# A minibinder for a DUF4928 domain-containing protein

The target is a DUF4928 domain-containing protein from Enterobacteriaceae.

Target sequence: MDREGAFQVGTTAFQVTTAPMEKLISHCIKIKRAGYRPVILTLESKVIAARQLADNVGMSELIAIQAAETFIGNNIEEIAIYDGDKIRESLARLIHLL

Starting binder: SPSEEERESAANDLARDYREGYRRYAKENPSAPLSEERAEARLRTVIAFYKQARGDEGAAEEVARLFARLIR

Structure prediction before any mutation:
Amino acid sequence: MDREGAFQVGTTAFQVTTAPMEKLISHCIKIKRAGYRPVILTLESKVIAARQLADNVGMSELIAIQAAETFIGNNIEEIAIYDGDKIRESLARLIHLL
Amino acid sequence: SPSEEERESAANDLARDYREGYRRYAKENPSAPLSEERAEARLRTVIAFYKQARGDEGAAEEVARLFARLIR
Repeated sequence: MDREGAFQVGTTAFQVTTAPMEKLISHCIKIKRAGYRPVILTLESKVIAARQLADNVGMSELIAIQAAETFIGNNIEEIAIYDGDKIRESLARLIHLL
Repeated sequence: SPSEEERESAANDLARDYREGYRRYAKENPSAPLSEERAEARLRTVIAFYKQARGDEGAAEEVARLFARLIR
């Protein structure tokens, strides 16, 4: 699980990508065989394509594929009561640098 | 154009600010419904998209829109 955009929480191996490809599905198969739960997080616009890639190799029920927009949700709003302006400023800086 | 140092600094600043915000949220809400693990996973997802957008110009606009939604 050394891929950029890869990280683990408990037994869940998250695979974050802006561009899901067949090689990521192959990697998730290895993750599943190693006993972890693979979860692909991608842009909402790419979710259908990612599911089709998983379907093509019979893995659609074994690899969770989620839109990042849904996974992240309104996370900042939950924390924003305490430091929201600061977090929003930092995120705005990221947008500017993209 | 922004340097790689500026880009890395911005990601580090977000991570610092977000983690500080979570610590205060958790302190004020001892039974917090948002776990530290889930909060950290969300932060790491944002940073991963930020880093990947630099290598994928087609995704940069979509990532910018995602981040703009989070600011609201």

All structures and binding changes described here are computed predictions, not measurements.

## The binder's helices against the target's helical face

The first round changes binder Leu66 to His and Ile71 to Val, and the model suggests that affinity falls. His66 still lies against target Glu69. The shorter Val71 keeps target Arg88, Leu91 and Ala92 but loses Ile95 and a backbone hydrogen bond to Arg88. Thinner packing may contribute, though either substitution could be responsible. The starting binder remains the parent sequence.

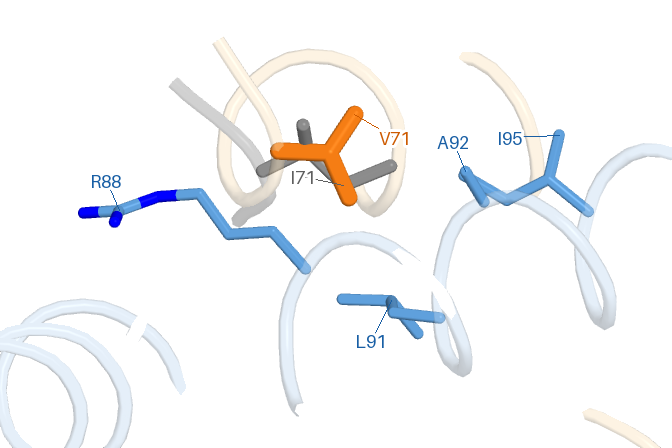
Ile71 to Val beside target Arg88, Leu91, Ala92 and Ile95, with the old side chain gray, the new one orange and target residues blue. These views use one predicted model apiece and draw its polar contacts as dashes; the text counts only contacts that most of the models share.

With Tyr18 to Arg and Leu70 to Phe, affinity will probably drop sharply. Arg18 gives up the tyrosine's hydrogen bond to target Asn75 and sets a charged side chain against target Ile79 and Ile87. Phe70 extends to target Gly73, Ile76 and Ile79. A poorly solvated charge or a crowded ring could explain the result, and both are discarded.

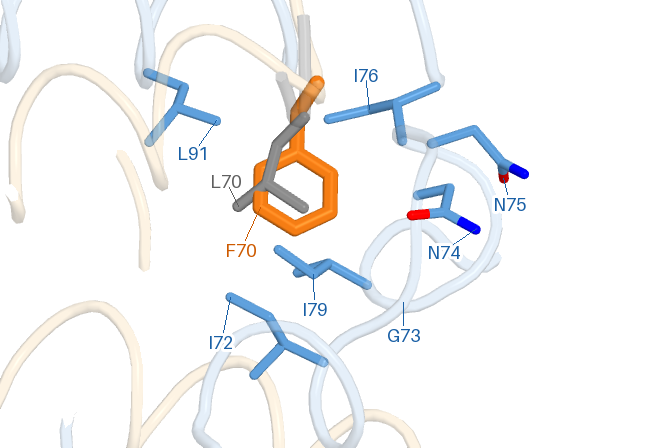
Leu70 to Phe among target Ile72, Gly73, Ile76, Ile79 and Leu91.

The variant with Glu20 to Arg and Thr45 to Val shows no predicted gain or loss. Position 20 trades a salt bridge with target Lys86 for one with Asp83, while Val45 leaves target Leu41 and meets Phe7 and Phe71. These look like even exchanges, and the parent sequence stands.

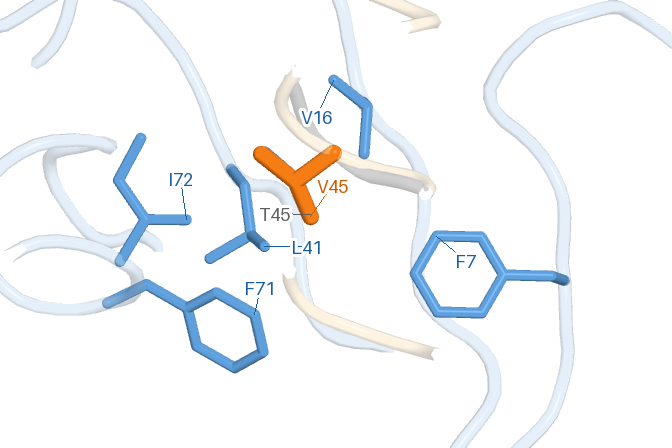
Thr45 to Val near target Phe7, Val16, Leu41, Phe71 and Ile72.

Changing Glu28 to Arg leaves modelled affinity about where it was. Glu28 rests on target Tyr82, whereas the arginine finds no lasting partner, and binder Asp17 gains a salt bridge to target Lys86. The contact at position 28 seems dispensable, but the substitution is not kept.

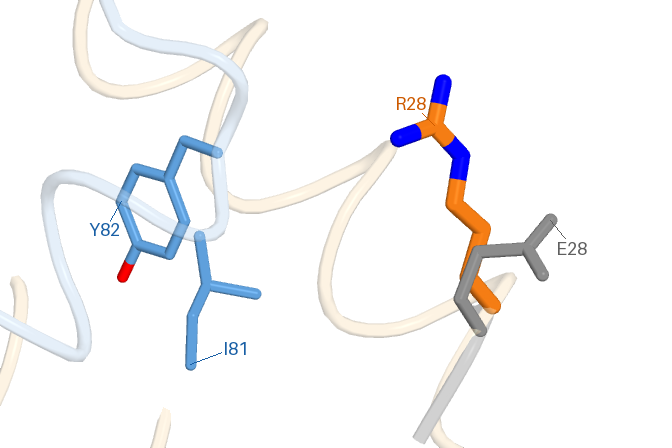
Glu28 to Arg near target Ile81 and Tyr82.

With Leu14 to Phe and Leu66 to Phe, affinity will probably increase. Phe14 covers the same target residues as the leucine: Ser90, Leu91 and Leu94. Phe66 reaches beyond target Glu69 to Leu43, Ala68 and Ile72. The larger rings plausibly bury more nonpolar surface, although their shares cannot be separated. This variant becomes the parent sequence.

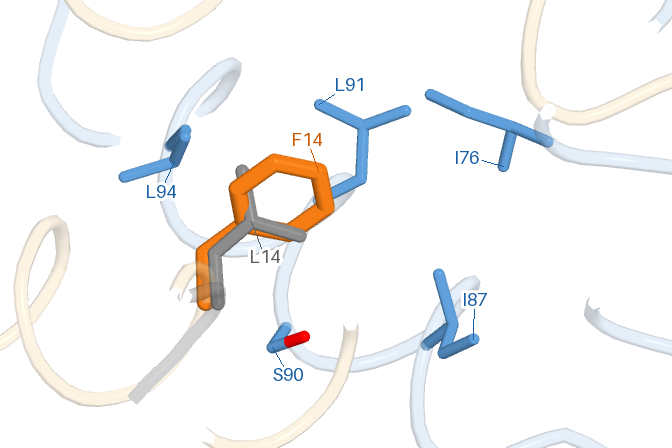
Leu14 to Phe among target Ile76, Ile87, Ser90, Leu91 and Leu94.

The next round, Asp17 to Ala with Pro33 to Arg, is predicted to bind much as before and is set aside. Ala17 still touches target Lys86 and Ile87 but cannot hydrogen-bond to Ser90, which suggests that this bond matters little. Neither residue at loop position 33 holds a steady contact here.

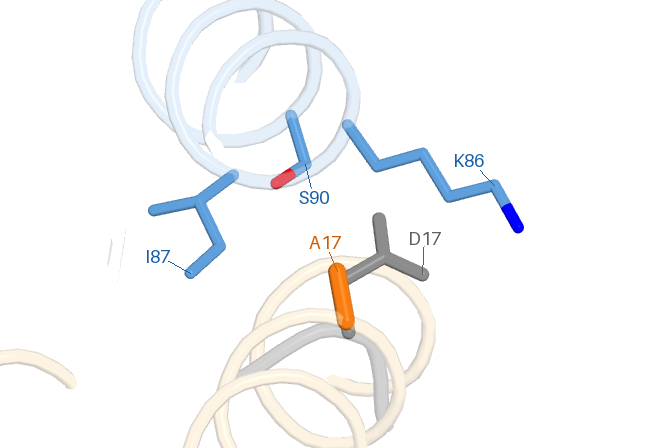
Asp17 to Ala beside target Lys86, Ile87 and Ser90.

The model suggests that Phe14 to Leu with Tyr18 to Phe lowers affinity. Leu14 has the same neighbors as the ring but offers them less surface. Phe18, lacking a hydroxyl, loses the hydrogen bond to target Asn75, and it also loses touch with Ile76. Either could be costly, and neither is carried forward.

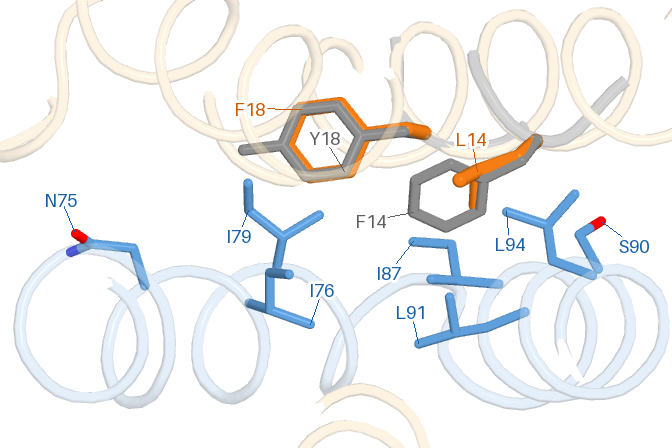
Phe14 to Leu and Tyr18 to Phe, with target Asn75, Ile76, Ile79, Ser90, Leu91 and Leu94.

## The target's strands and the polar rim

With Thr45 to Ile and Val63 to Met, expected affinity falls steeply, and the pair is dropped. Ile45 adds target Phe7 and Phe71 to the threonine's contacts, Met63 moves from target Leu98 to Leu43, and binder Phe66 loses target Ala68. Since the smaller valine was tolerated at position 45, extra bulk at one or both sites may be displacing neighbors.

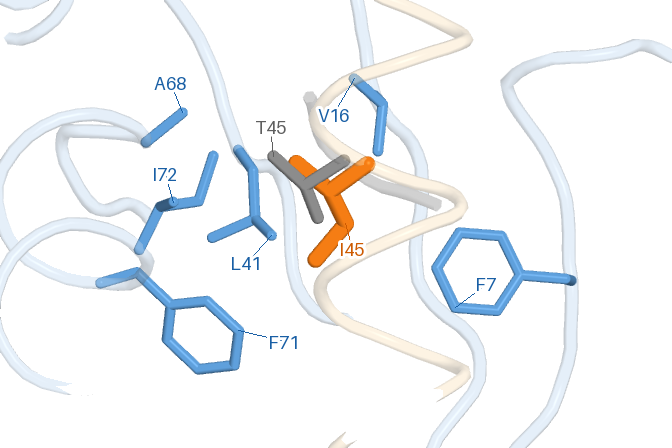
Thr45 to Ile among target Phe7, Val16, Leu41, Phe71 and Ile72.

Pro33 to Arg, now on its own, brings no predicted gain or loss and is not adopted. This time the arginine forms a salt bridge with target Glu78, while binder Arg69 loses one with target Glu44. The changes may cancel, or such ion pairs may be worth little in competition with water.

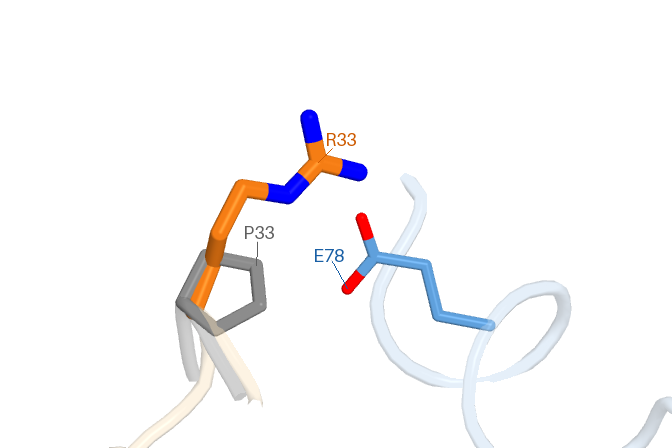
Pro33 to Arg near target Glu78.

The model suggests that Tyr18 to His with Phe49 to Leu raises affinity. His18 leaves target Asn75, Ile76 and Ile79 to pack against Tyr82 and hydrogen-bond with it. Leu49 keeps target Val16 and Ala68 but gives up Thr17, Thr18, Thr42 and Leu43. Smaller side chains may let the helices settle better, though the contacts alone do not explain the gain. Both enter the parent sequence.

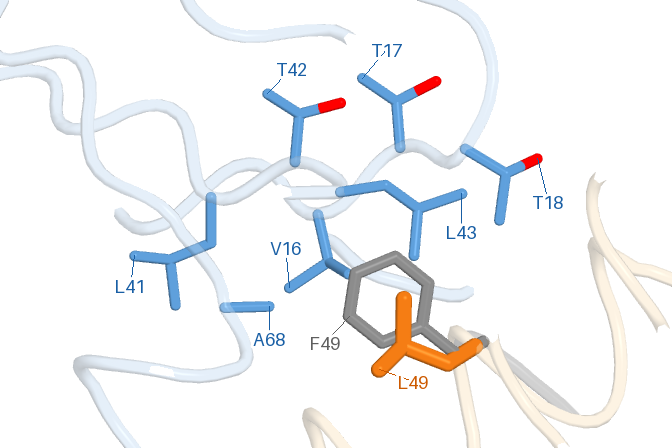
Phe49 to Leu near target Val16, Thr17, Thr18, Leu43 and Ala68.

With Glu6 to Asn and Glu62 to Asp, affinity will probably decrease. Asn6 only grazes target Leu97, on which the glutamate rested. Asp62 keeps target Leu43 and Ser45 and avoids the like charge of Glu69, but loses the salt bridge to Lys46. Reach may matter at either position, and the parent sequence keeps both glutamates.

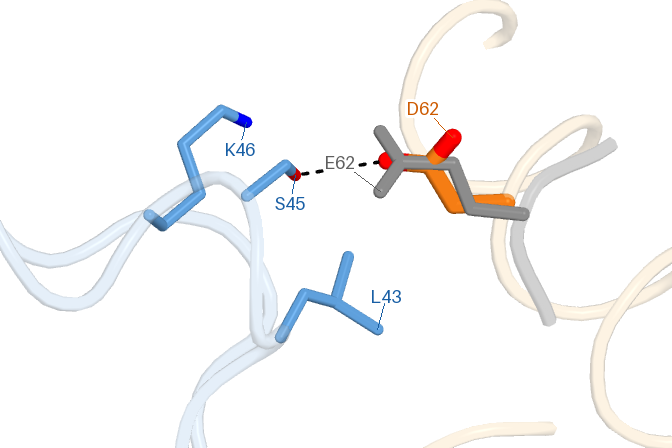
Glu62 to Asp beside target Leu43, Ser45 and Lys46.

The Arg42 to Asn variant is predicted to bind better and becomes the parent sequence. Arg42 hydrogen-bonds to the backbone of target Phe71 and Ile72 and pairs with Glu78, whereas Asn42 simply packs on Ile72. Meanwhile binder His18 shifts from target Tyr82 to Ile76, and binder Tyr22 and Tyr25 regain target Ile79. Removing the long, charged side chain seems to allow nonpolar packing that outweighs the lost polar bonds.

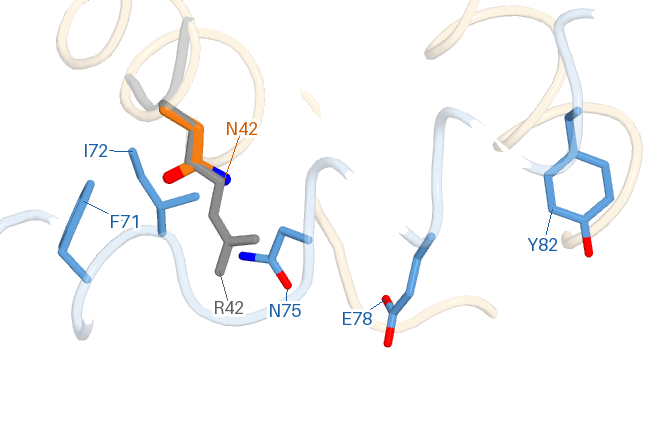
Arg42 to Asn near target Phe71, Ile72, Asn75 and Glu78.

## The edges of the interface

The model suggests that Arg72 to His leaves affinity essentially unchanged, so the arginine stays. This terminal binder residue merely brushes target Arg88, and the histidine makes no lasting contact, so little appears to be at stake.

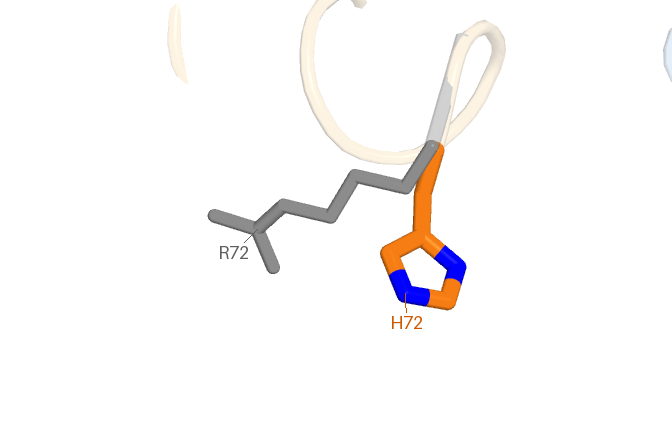
Arg72 to His, with no target residue close enough to be drawn.

With Lys51 to His, affinity will probably stay put. A salt bridge to target Glu4 gives way to packing and a hydrogen bond with Arg3, which also pairs with binder Glu8. The target's N-terminal loop seems to accept either arrangement, and Lys51 is retained.

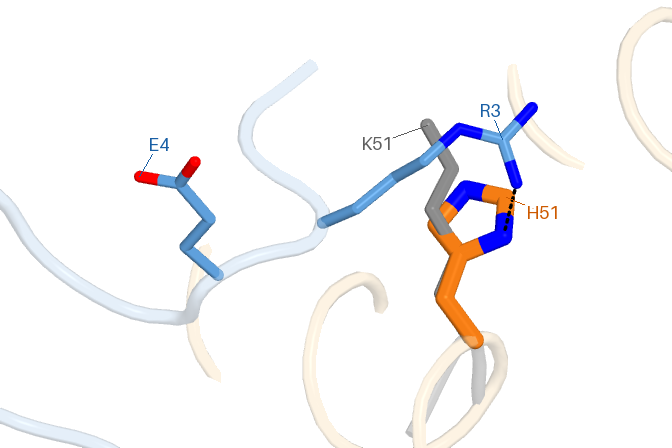
Lys51 to His beside target Arg3 and Glu4.

The Tyr25 to Phe variant is predicted to bind about as well as the parent sequence and does not replace it. The ring still packs on target Ile79 and Tyr82 and now also touches Glu78, so the hydroxyl appears unnecessary.

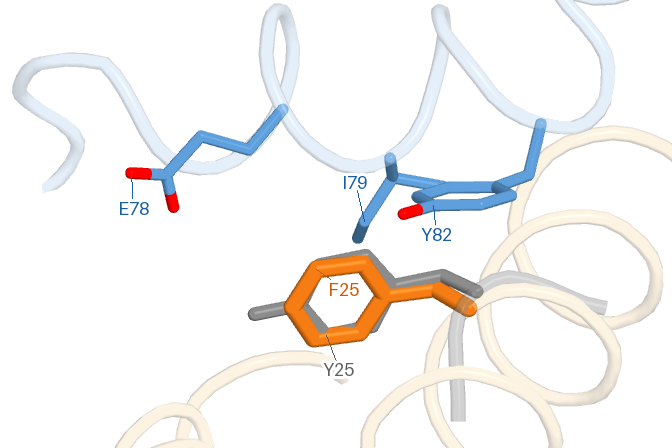
Tyr25 to Phe against target Glu78, Ile79 and Tyr82.

Asp17 to Ala with Arg44 to Lys leaves modelled affinity about where it was, and neither is kept. Ala17 again forgoes the hydrogen bond to target Ser90 while touching Lys86 and Ile87. Lys44 lies on target Phe7 as the arginine does, consistent with either long side chain serving there.

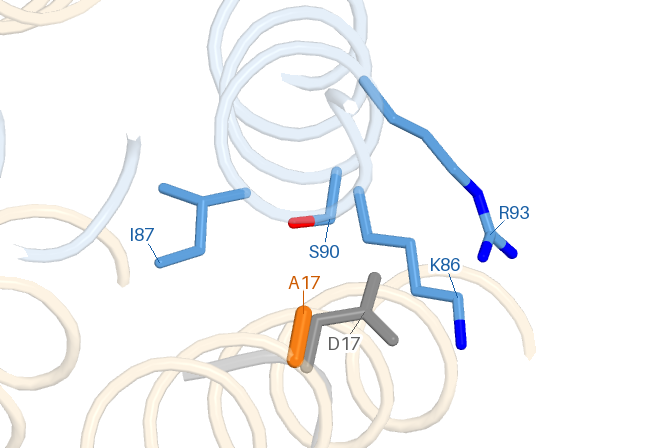
Ala17 in place of Asp17, near target Lys86, Ile87, Ser90 and Arg93.

## The whole interface

The best design overall carries Leu14 to Phe, Tyr18 to His, Arg42 to Asn, Phe49 to Leu and Leu66 to Phe. It is predicted to bind far better than the starting binder, and its interface is modelled with confidence.

Final binder: SPSEEERESAANDFARDHREGYRRYAKENPSAPLSEERAEANLRTVIALYKQARGDEGAAEEVARFFARLIR

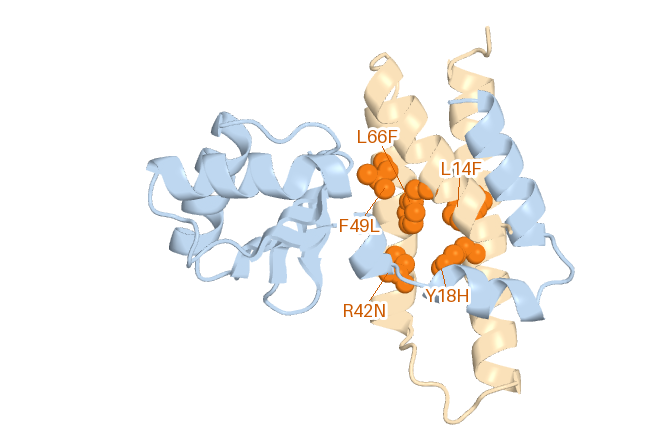
The final complex, with the target pale blue, the binder pale orange and side chains that differ from the start as orange spheres.

The predictions favor a broad, closely fitted nonpolar interface. Binder Phe14, Tyr50, Phe67, Leu70 and Ile71 cover the target helix bearing Leu91 and Leu94. Binder His18, Tyr22, Tyr25 and Phe66 bring rings to the stretch from target Glu69 to Tyr82, while the smaller Thr45, Ala48 and Leu49 meet target Val16.

Phenylalanines at binder positions 14 and 66 are favored as a pair, as are histidine at 18 and leucine at 49. The one gain traced to a single substitution is a short, neutral side chain at 42. Binder positions 17, 28, 33, 51 and 72 tolerate the changes tried, and rearranging salt bridges at the rim brings no predicted benefit.

The predictions argue most strongly against arginine at 18 with phenylalanine at 70, and against enlarging 45 and 63 together. They also disfavor the variants that shorten Ile71 or the glutamates at 6 and 62, though these too are paired changes. For this target, how well a side chain fits appears to matter more than how many neighbors it touches.